Nanobody design against the cation tolerance protein CutA

The target is CutA from the Microgenomates group, with the sequence: MLIFTTATNRKQAVEIGDKLLREKTIACYNLVPIQSKYWWKGKTVEDNEILMLIKTRKENFRRVEKTILENSIYETPEVIAIKPSKVNNKYLDWLNALIDKY

The starting nanobody, numbered sequentially along its chain, is: QVQLVESGGGLVQPGGSLRLSCAASGSTVSKYYMGWYRQAPGEQRESVASMSRKGATFYADSVKGRFTISRDNAKNTVALQMNSLKPEDTAVYYCHAIRAEFHPKTEYWGQGTQVTVSS

Here is the predicted structure of the unmutated complex.
Amino acid sequence: MLIFTTATNRKQAVEIGDKLLREKTIACYNLVPIQSKYWWKGKTVEDNEILMLIKTRKENFRRVEKTILENSIYETPEVIAIKPSKVNNKYLDWLNALIDKY
Amino acid sequence: QVQLVESGGGLVQPGGSLRLSCAASGSTVSKYYMGWYRQAPGEQRESVASMSRKGATFYADSVKGRFTISRDNAKNTVALQMNSLKPEDTAVYYCHAIRAEFHPKTEYWGQGTQVTVSS
């Protein structure tokens, strides 16, 4: 399972990502600097954010979501799960060996 | 229009303790992701400790086990308890508040308070 979420900056992204790793609820996270544009109160707003790509098992979605919600600077962070259609076996074996399933 | 005022800095010997306080006005600290940063001369400002709106905490590795961030909603303050102080903790310490509902962020900094750890 891939989980997408955003952080306001790299410091926040690393804090959340490292906490998830220590909890053993994820195998890996990637950080991607992004530029965002969106509607807010009748105007468009631009901001720089960090997109987090989180690799975990579907059973851990609620635990991952909880940690993000408890630690995010955002009051309403996006937490979007995507189910990959295929994953190469050696990578999947590595991922499953690292993650607590509880 | 949030204003942050730090206090409690000073000179202390190695191994000593200090308690920094950050008083907020213009809004409540519970709405913000609160933090303490420090900057030594010639160095970049670095995060020391932070607290989420829900009370989750983060610490830099260099201060883990020695520093504690806390929040008092009744007094509208955030504090940094600094124990087992070392010369490398010498810096100006800044209170930081940041809020973001969805994307737009609002950020405030205090003026800083000097902490000096010296024999």
């Amino acid at each position: 399972m891939l989980i997408f979420t955003t952080a306001t900056n790299r410091k926040q992204a690393v804090e959340i990502g490292d906490k998830l790793l220590r909890e053993k609820t994820i195998a890996c996270y990637n950080l991607v600097p992004i530029q965002s544009k969106y509607w807010w109160k009748g105007k468009t707003v631009e901001d720089n954010e960090i997109l987090m790509l989180i690799k975990t098992r579907k059973e851990n979605f609620r635990r991952v979501e909880k940690t993000i919600l408890e630690n995010s600077i955002y009051e309403t962070p996006e937490v979007i799960a995507i189910k990959p259609s295929k994953v190469n076996n050696k990578y999947l074996d590595w991922l499953n060996a690292l993650i607590d399933k509880y | 229009q949030v204003q942050l005022v730090e206090s409690g800095g000073g000179l202390v010997q190695p191994g000593g303790s200090l308690r920094l306080s950050c008083a907020a006005s213009g809004s409540t600290v519970s709405k913000y992701y609160m933090g303490w940063y420090r900057q030594a001369p010639g160095e970049q400002r670095e995060s020391v400790a932070s607290m989420s709106r829900k009370g989750a905490t983060f610490y830099a590795d260099s201060v883990k086990g020695r520093f504690t961030i806390s929040r008092d909603n009744a007094k509208n303050t955030v504090a940094l308890q600094m124990n087992s102080l070392k010369p490398e903790d010498t810096a100006v310490y800044y209170c930081h508040a940041i809020r973001a509902e969805f994307h737009p962020k609002t950020e405030y900094w205090g003026q800083g308070t000097q902490v000096t750890v010296s024999s």

Every structure and binding outcome here comes from prediction, and none has been measured.

The first step is F58N/P104Y. In the binder's CDR2, F58 rests against target E15 and N71, while P104 in CDR3 lies on target Y38 and W40. Against the starting design, predicted binding is stronger, and the variant becomes the incumbent. N58 keeps the E15 contact, Y104 lies across target W40 and V45, and binder K105 gains a salt bridge to target D47. Better coverage of this nonpolar patch may help, though neither change is isolated.

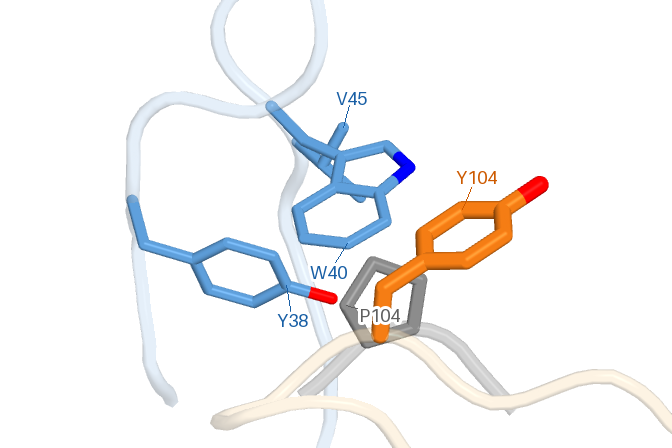
P104Y beside target Y38, W40 and V45, with the old side chain gray, the new one orange and target residues blue. Each close-up shows one of several predicted models, with close polar atoms joined by dashes; the text follows the consensus of the predictions, so the two can differ.

Next comes A56G/Y104P. Binder A56 in CDR2 only grazes target K19, E70 and N71, and Y104 covers W40 and V45. With these changes, predicted affinity drops sharply, and the incumbent stays. The model cannot place the variant reliably. Glycine may loosen CDR2 while proline constrains the CDR3 backbone, but no contacts are available to confirm either.

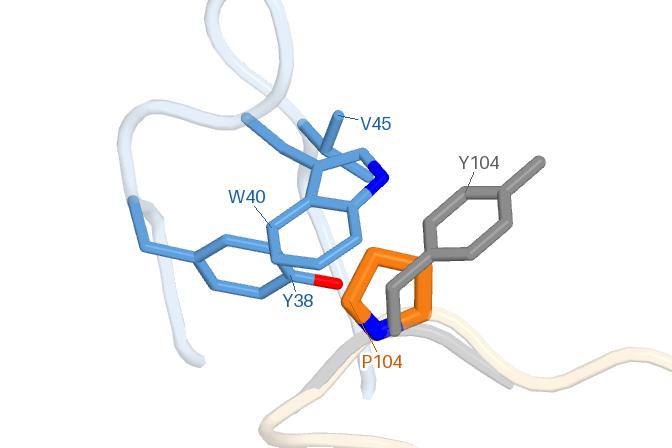
Y104P with target Y38, W40 and V45.

Y33L/T57G alters binder Y33 in CDR1, which hydrogen-bonds to target E15 and leans on I73, and T57 in CDR2, whose backbone bonds to target K19. Computed affinity stands below the incumbent's. L33 still meets I73 but has no group to offer E15, and G57 makes no lasting contact. Either lost polar link could account for the decline.

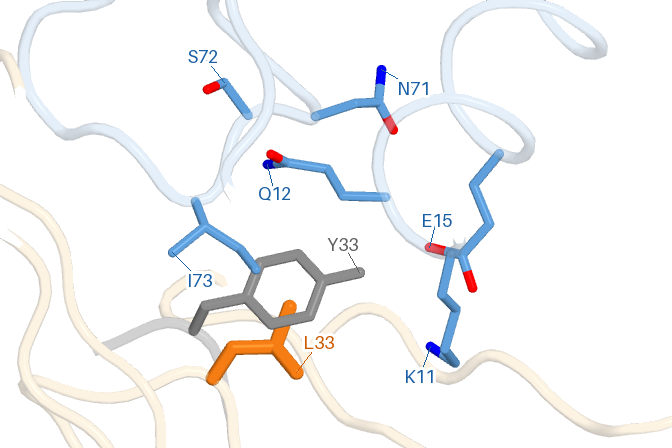
Y33L among target E15, N71, S72 and I73.

In R53L/E101R, the outgoing CDR2 arginine bonds to the backbone of target Y74 and lies along E75. The CDR3 glutamate touches target W40, with its charge close to that of E75. From what the model says, the pair likely diminishes binding. R101 contacts W40 and E75, but L53 merely brushes I73 and E75. Losing the arginine's reach may outweigh any relief from repulsion.

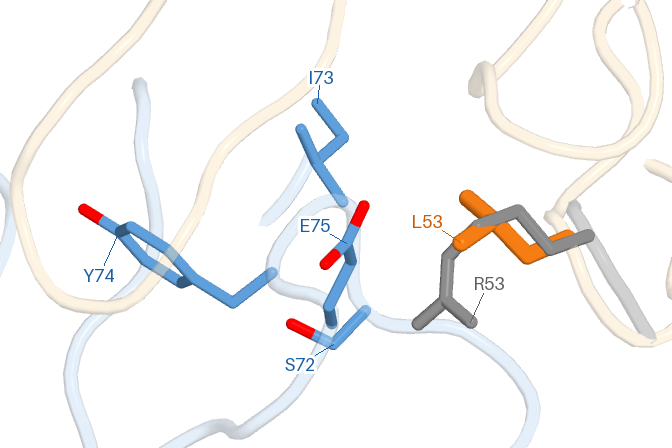
R53L near target I73, Y74 and E75.

Y33R/Y104H replaces the binder tyrosines that meet target E15 and I73, and W40 and V45, respectively. Compared with the incumbent, the prediction is weaker binding. R33 forms a salt bridge with E15 and H104 hydrogen-bonds to target Y38, so the new contacts do not readily explain this. One possible cost is that binder S52 loses its bond to the backbone of target E70.

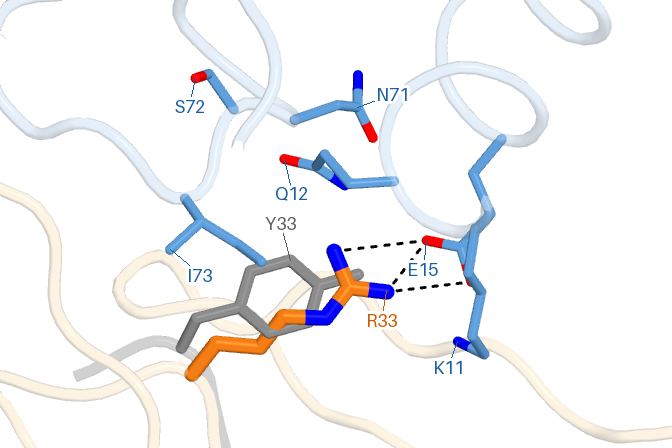
Y33R with target E15, N71 and I73.

Y33W/Y104R revisits those tyrosines, on target E15 and I73 and on W40 and V45. Here the modelled affinity is roughly preserved, and the incumbent is kept. W33 sits against target N71 and I73, while R104 lies on Y38 and W40 and bonds to Y38 through its backbone. CDR2 loses contacts with target E15, E70 and Y74, so gains and losses may cancel.

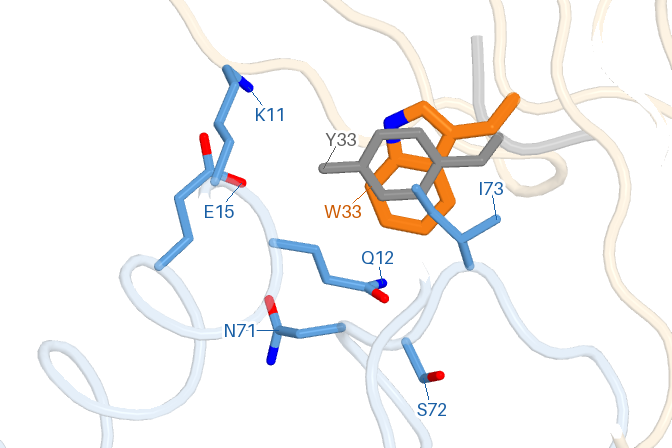
Y33W with target E15, N71 and I73.

A100Y/E101L addresses the middle of CDR3. Binder A100 nestles against target I73 and Y74 and pairs backbone to backbone with E75, and E101 touches W40. Predicted affinity falls far below the incumbent's, with no dependable bound arrangement. A residue held so near the target's backbone may have no room for a ring, although the leucine could also contribute.

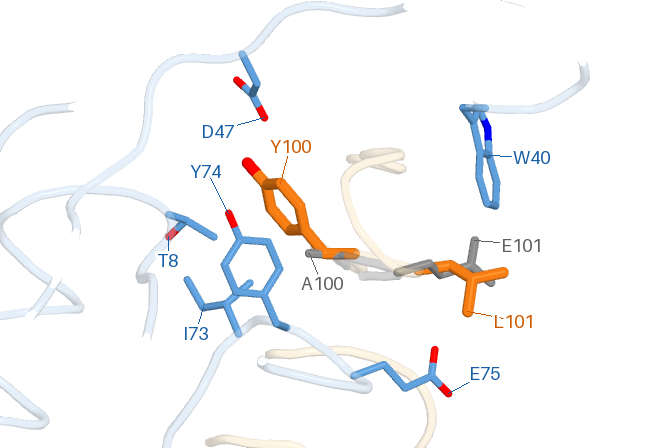
A100Y and E101L near target W40, I73, Y74 and E75.

Y33G/E101K removes the binder ring that meets target E15 and I73 and reverses the charge beside target W40 and E75. The model indicates that this likely reduces binding greatly, and it settles on no convincing complex. Glycine would leave I73 less covered, and a lysine near E75 is apparently not enough to compensate.

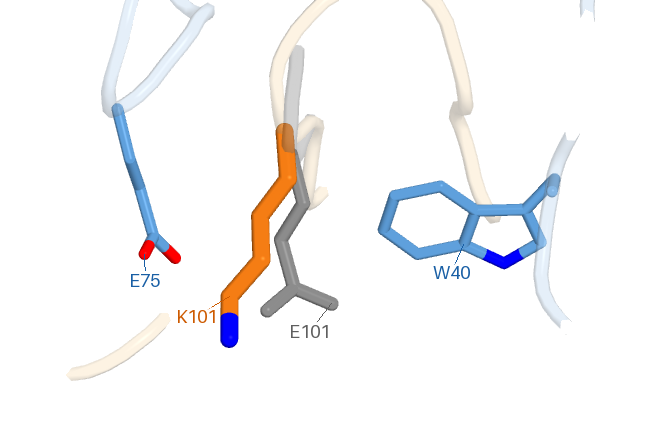
E101K beside target W40 and E75.

Y104D is made alone, replacing the binder ring on target W40 and V45. Against the incumbent, predicted binding is about equivalent, and the tyrosine stays. D104 still touches W40 but gives up V45, and framework K64 comes near the like charge of target R22. That a small acid serves about as well suggests the ring is not essential here.

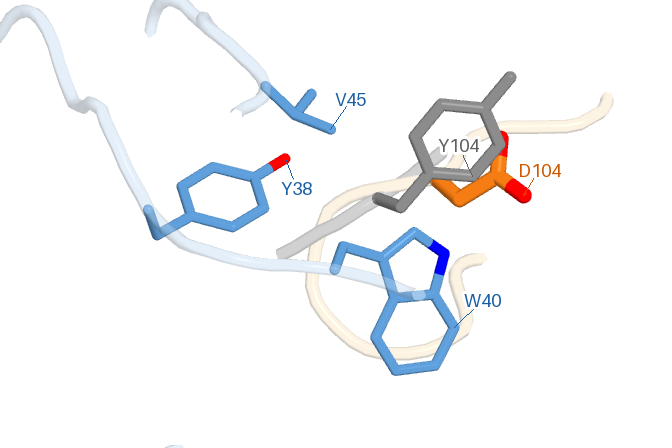
Y104D with target Y38, W40 and V45.

R99W/E101P changes the CDR3 residues flanking target E75: R99 forms a salt bridge with it, and E101 brings a like charge close while touching W40. With both in place, computed affinity climbs, giving a new incumbent. W99 lies against W40 and hydrogen-bonds to E75. P101 also meets W40 and pairs backbones with target T76. Binder Y33 loses its bond to target E15, and K105 its bridge to D47. Nonpolar packing, less repulsion and a stiffer loop plausibly outweigh those losses, but the credit belongs to the pair.

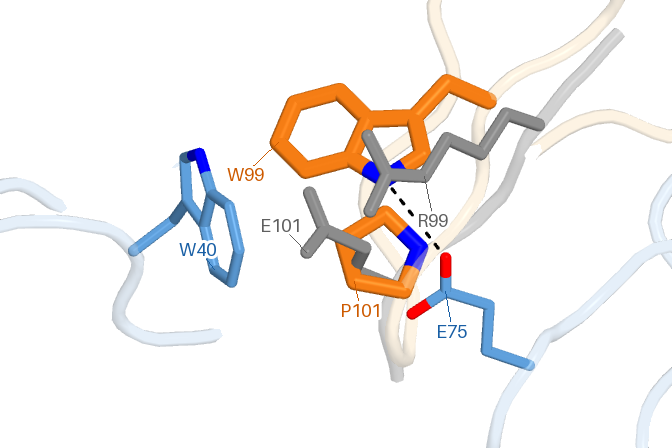
E101P and R99W with target W40 and E75.

In A56S/F102L, binder A56 starts against target N71, and F102 in CDR3 against T76. Predicted affinity ends up below the incumbent's. S56 adds hydrogen bonds to target K19 and N71, and L102 still touches T76. The contacts give no obvious reason, and this step cannot separate the changes.

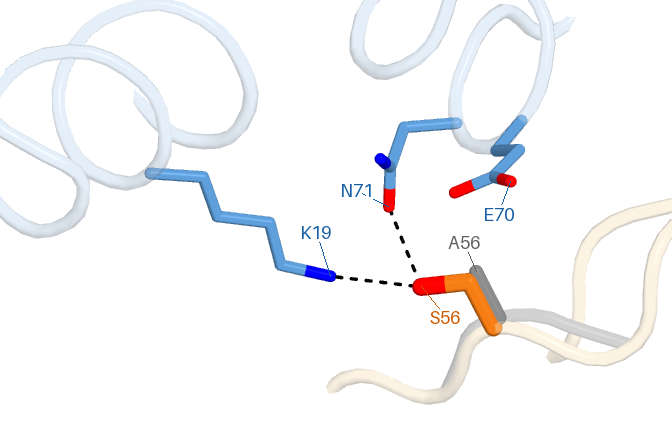
A56S near target K19, E70 and N71.

A56L/H103D enlarges the binder alanine on target N71 and replaces CDR3's H103, which lies against target Y38 and E49 and hydrogen-bonds to E49, E78 and, through its backbone, Y38. According to the model, binding likely suffers severely, and no trustworthy placement emerges. An aspartate would face the target's glutamates, so repulsion is plausible, as is crowding by the leucine.

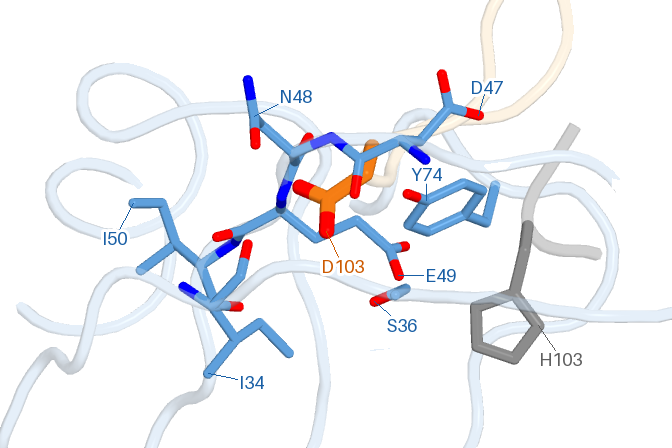
H103D laid onto the earlier design's pose, near target D47, E49 and Y74.

Y33Q/P101K replaces binder Y33, now against target S72 and I73, and P101, which rests on W40 and pairs with the T76 backbone. Relative to the incumbent, predicted binding is much weaker. Q33 retains only I73, and K101 lies against target E75, abandoning W40 and T76. Loop shape and packing may matter more at 101 than an opposite charge, though the missing tyrosine confounds that reading.

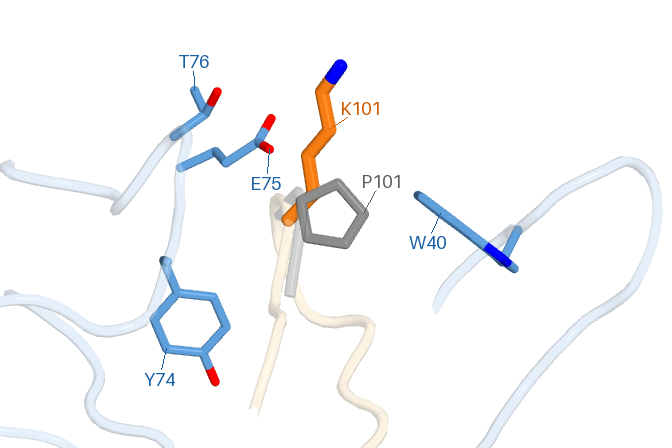
P101K with target W40, E75 and T76.

Y104P is now tested alone, at a point where binder Y104 touches target W40 and bonds to Y38 through its backbone. Modelled affinity falls steeply. P104 lies on Y38 and W40, but the backbone bonds to Y38 from both 103 and 104 disappear, as does the bond from binder W99 to target E75. Proline has no amide hydrogen and restricts the chain, which could explain why it costs so much where aspartate was tolerated.

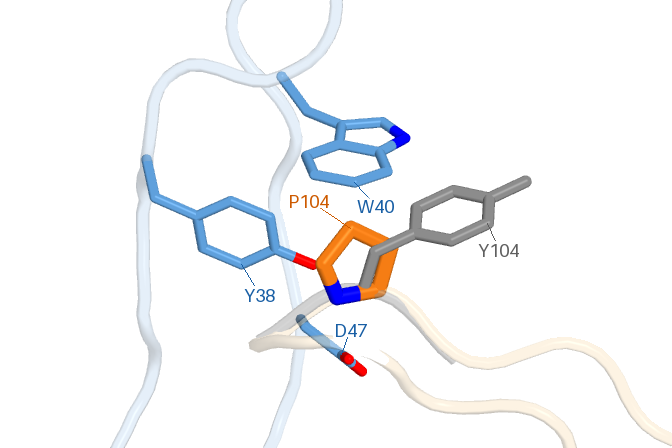
Y104P with target Y38, W40 and D47.

R53E/N58K changes the charge of CDR2, where R53 meets target E75 and the Y74 backbone, and N58 touches target E15. Expected affinity stands far beneath the incumbent's, and the model finds no credible docking. A glutamate at 53 would probably repel E75, although the lysine's share of the loss is unknown.

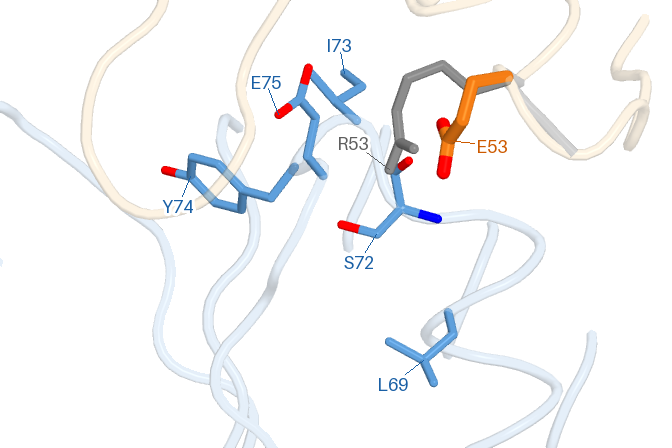
R53E laid onto the earlier design's pose, near target I73, Y74 and E75.

F102L by itself replaces the binder ring on target T76. From the model's result, it likely weakens binding. L102 keeps that contact, so the difference may lie in the broader, flatter surface of phenylalanine. This change could be enough to explain the earlier A56S/F102L decline, leaving the serine's effect unresolved.

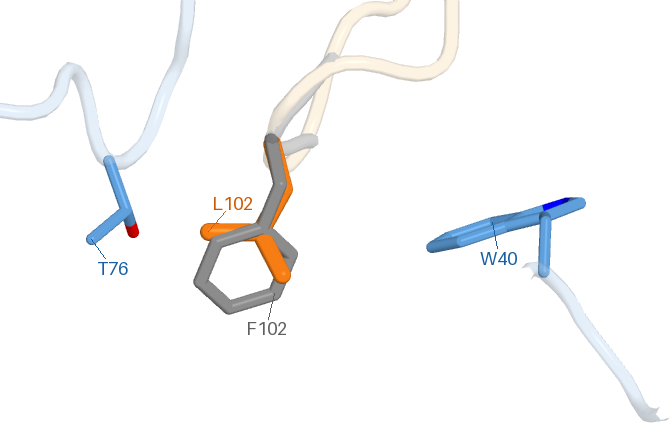
F102L beside target W40 and T76.

A100L/Y104F enlarges the binder alanine against target I73, Y74 and E75 and removes the hydroxyl from the tyrosine at target Y38 and W40. Set against the incumbent, predicted binding is far weaker, with no reliable complex. Since phenylalanine is a conservative substitute, bulk at 100 is the likelier cause, echoing A100Y/E101L, though neither step isolates it.

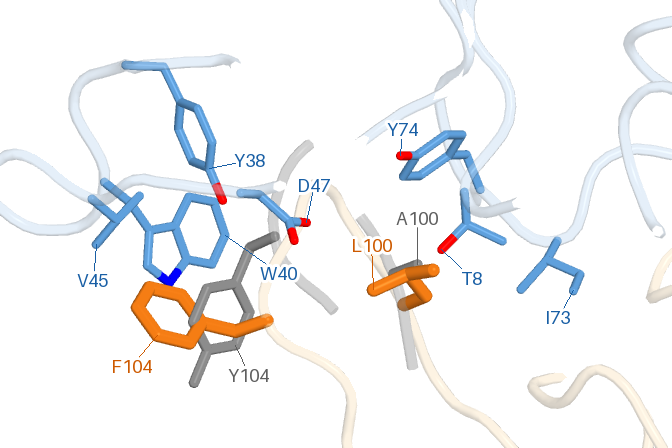
A100L and Y104F among target Y38, W40, I73 and Y74.

H103E changes only the binder histidine that lies on target Y38 and bonds to E49 and E78. With this change, computed affinity plunges. E103 keeps its packing and backbone bond with Y38, but now puts a negative charge next to E49 and E78. Repulsion replacing hydrogen bonds is the natural inference.

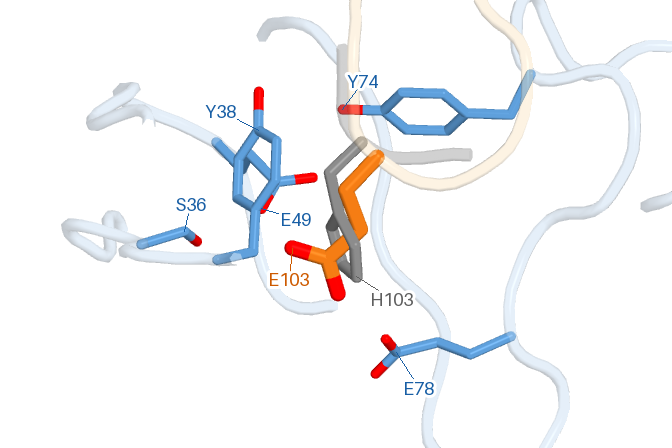
H103E with target Y38, E49 and E78.

H103K replaces the same histidine, between target Y38, E49 and E78. Predicted affinity rises above the incumbent's, and the change is kept. K103 forms salt bridges with E49 and E78, hydrogen-bonds to target T6 and still lies along Y38. Binder F102 and Y104 pick up target W40 and V45, respectively, while W99 loses its bond to E75. Together with H103E, this points to charge complementarity in an acidic site.

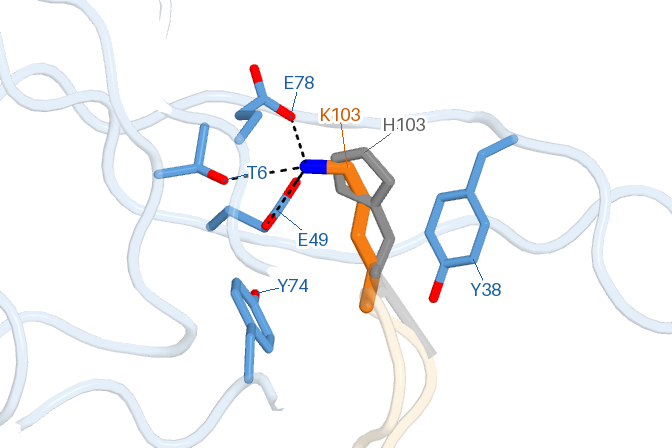
H103K with target T6, Y38, E49 and E78.

The best design carries F58N/R99W/E101P/H103K/P104Y. It is predicted to bind far better than the start, with moderate confidence in the modelled interface. Its sequence is: QVQLVESGGGLVQPGGSLRLSCAASGSTVSKYYMGWYRQAPGEQRESVASMSRKGATNYADSVKGRFTISRDNAKNTVALQMNSLKPEDTAVYYCHAIWAPFKYKTEYWGQGTQVTVSS

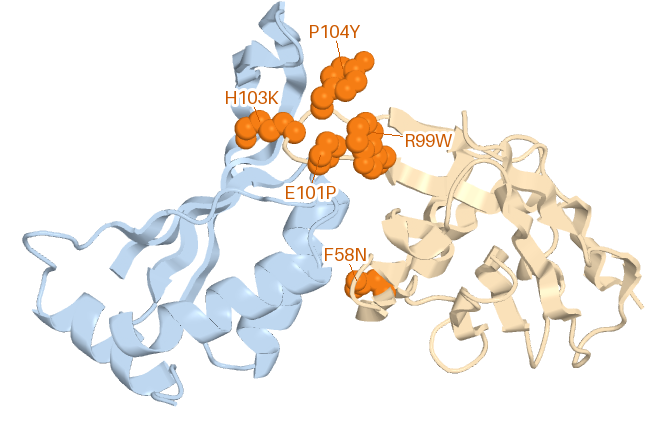
The final complex, with the target pale blue, the binder pale orange and side chains that differ from the start as orange spheres.

The predictions favor a CDR3 that follows the target's backbone at E75 and T76 while covering Y38 and W40. The clearest preferences are lysine at binder 103, facing target E49 and E78, and phenylalanine over leucine at 102. Position 100 appears to need a small side chain. Proline at 101 is favored together with tryptophan at 99, although W99 has no steady contact in the final model. Position 104 accepts tyrosine or, in an earlier background, aspartate, and seems to need a backbone free to bond with target Y38.

Outside CDR3, the evidence comes from paired changes and is less certain. It favors an aromatic residue at binder 33 against target I73, arginine at 53 beside E75, and keeping A56 and T57, with S52, K54 and N58 also contacting the target around E70, N71 and E15. The predictions argue against acids at binder 103 and probably 53, proline at 104, bulk at 100, and trading the proline at 101 for a positive charge simply because target E75 is nearby.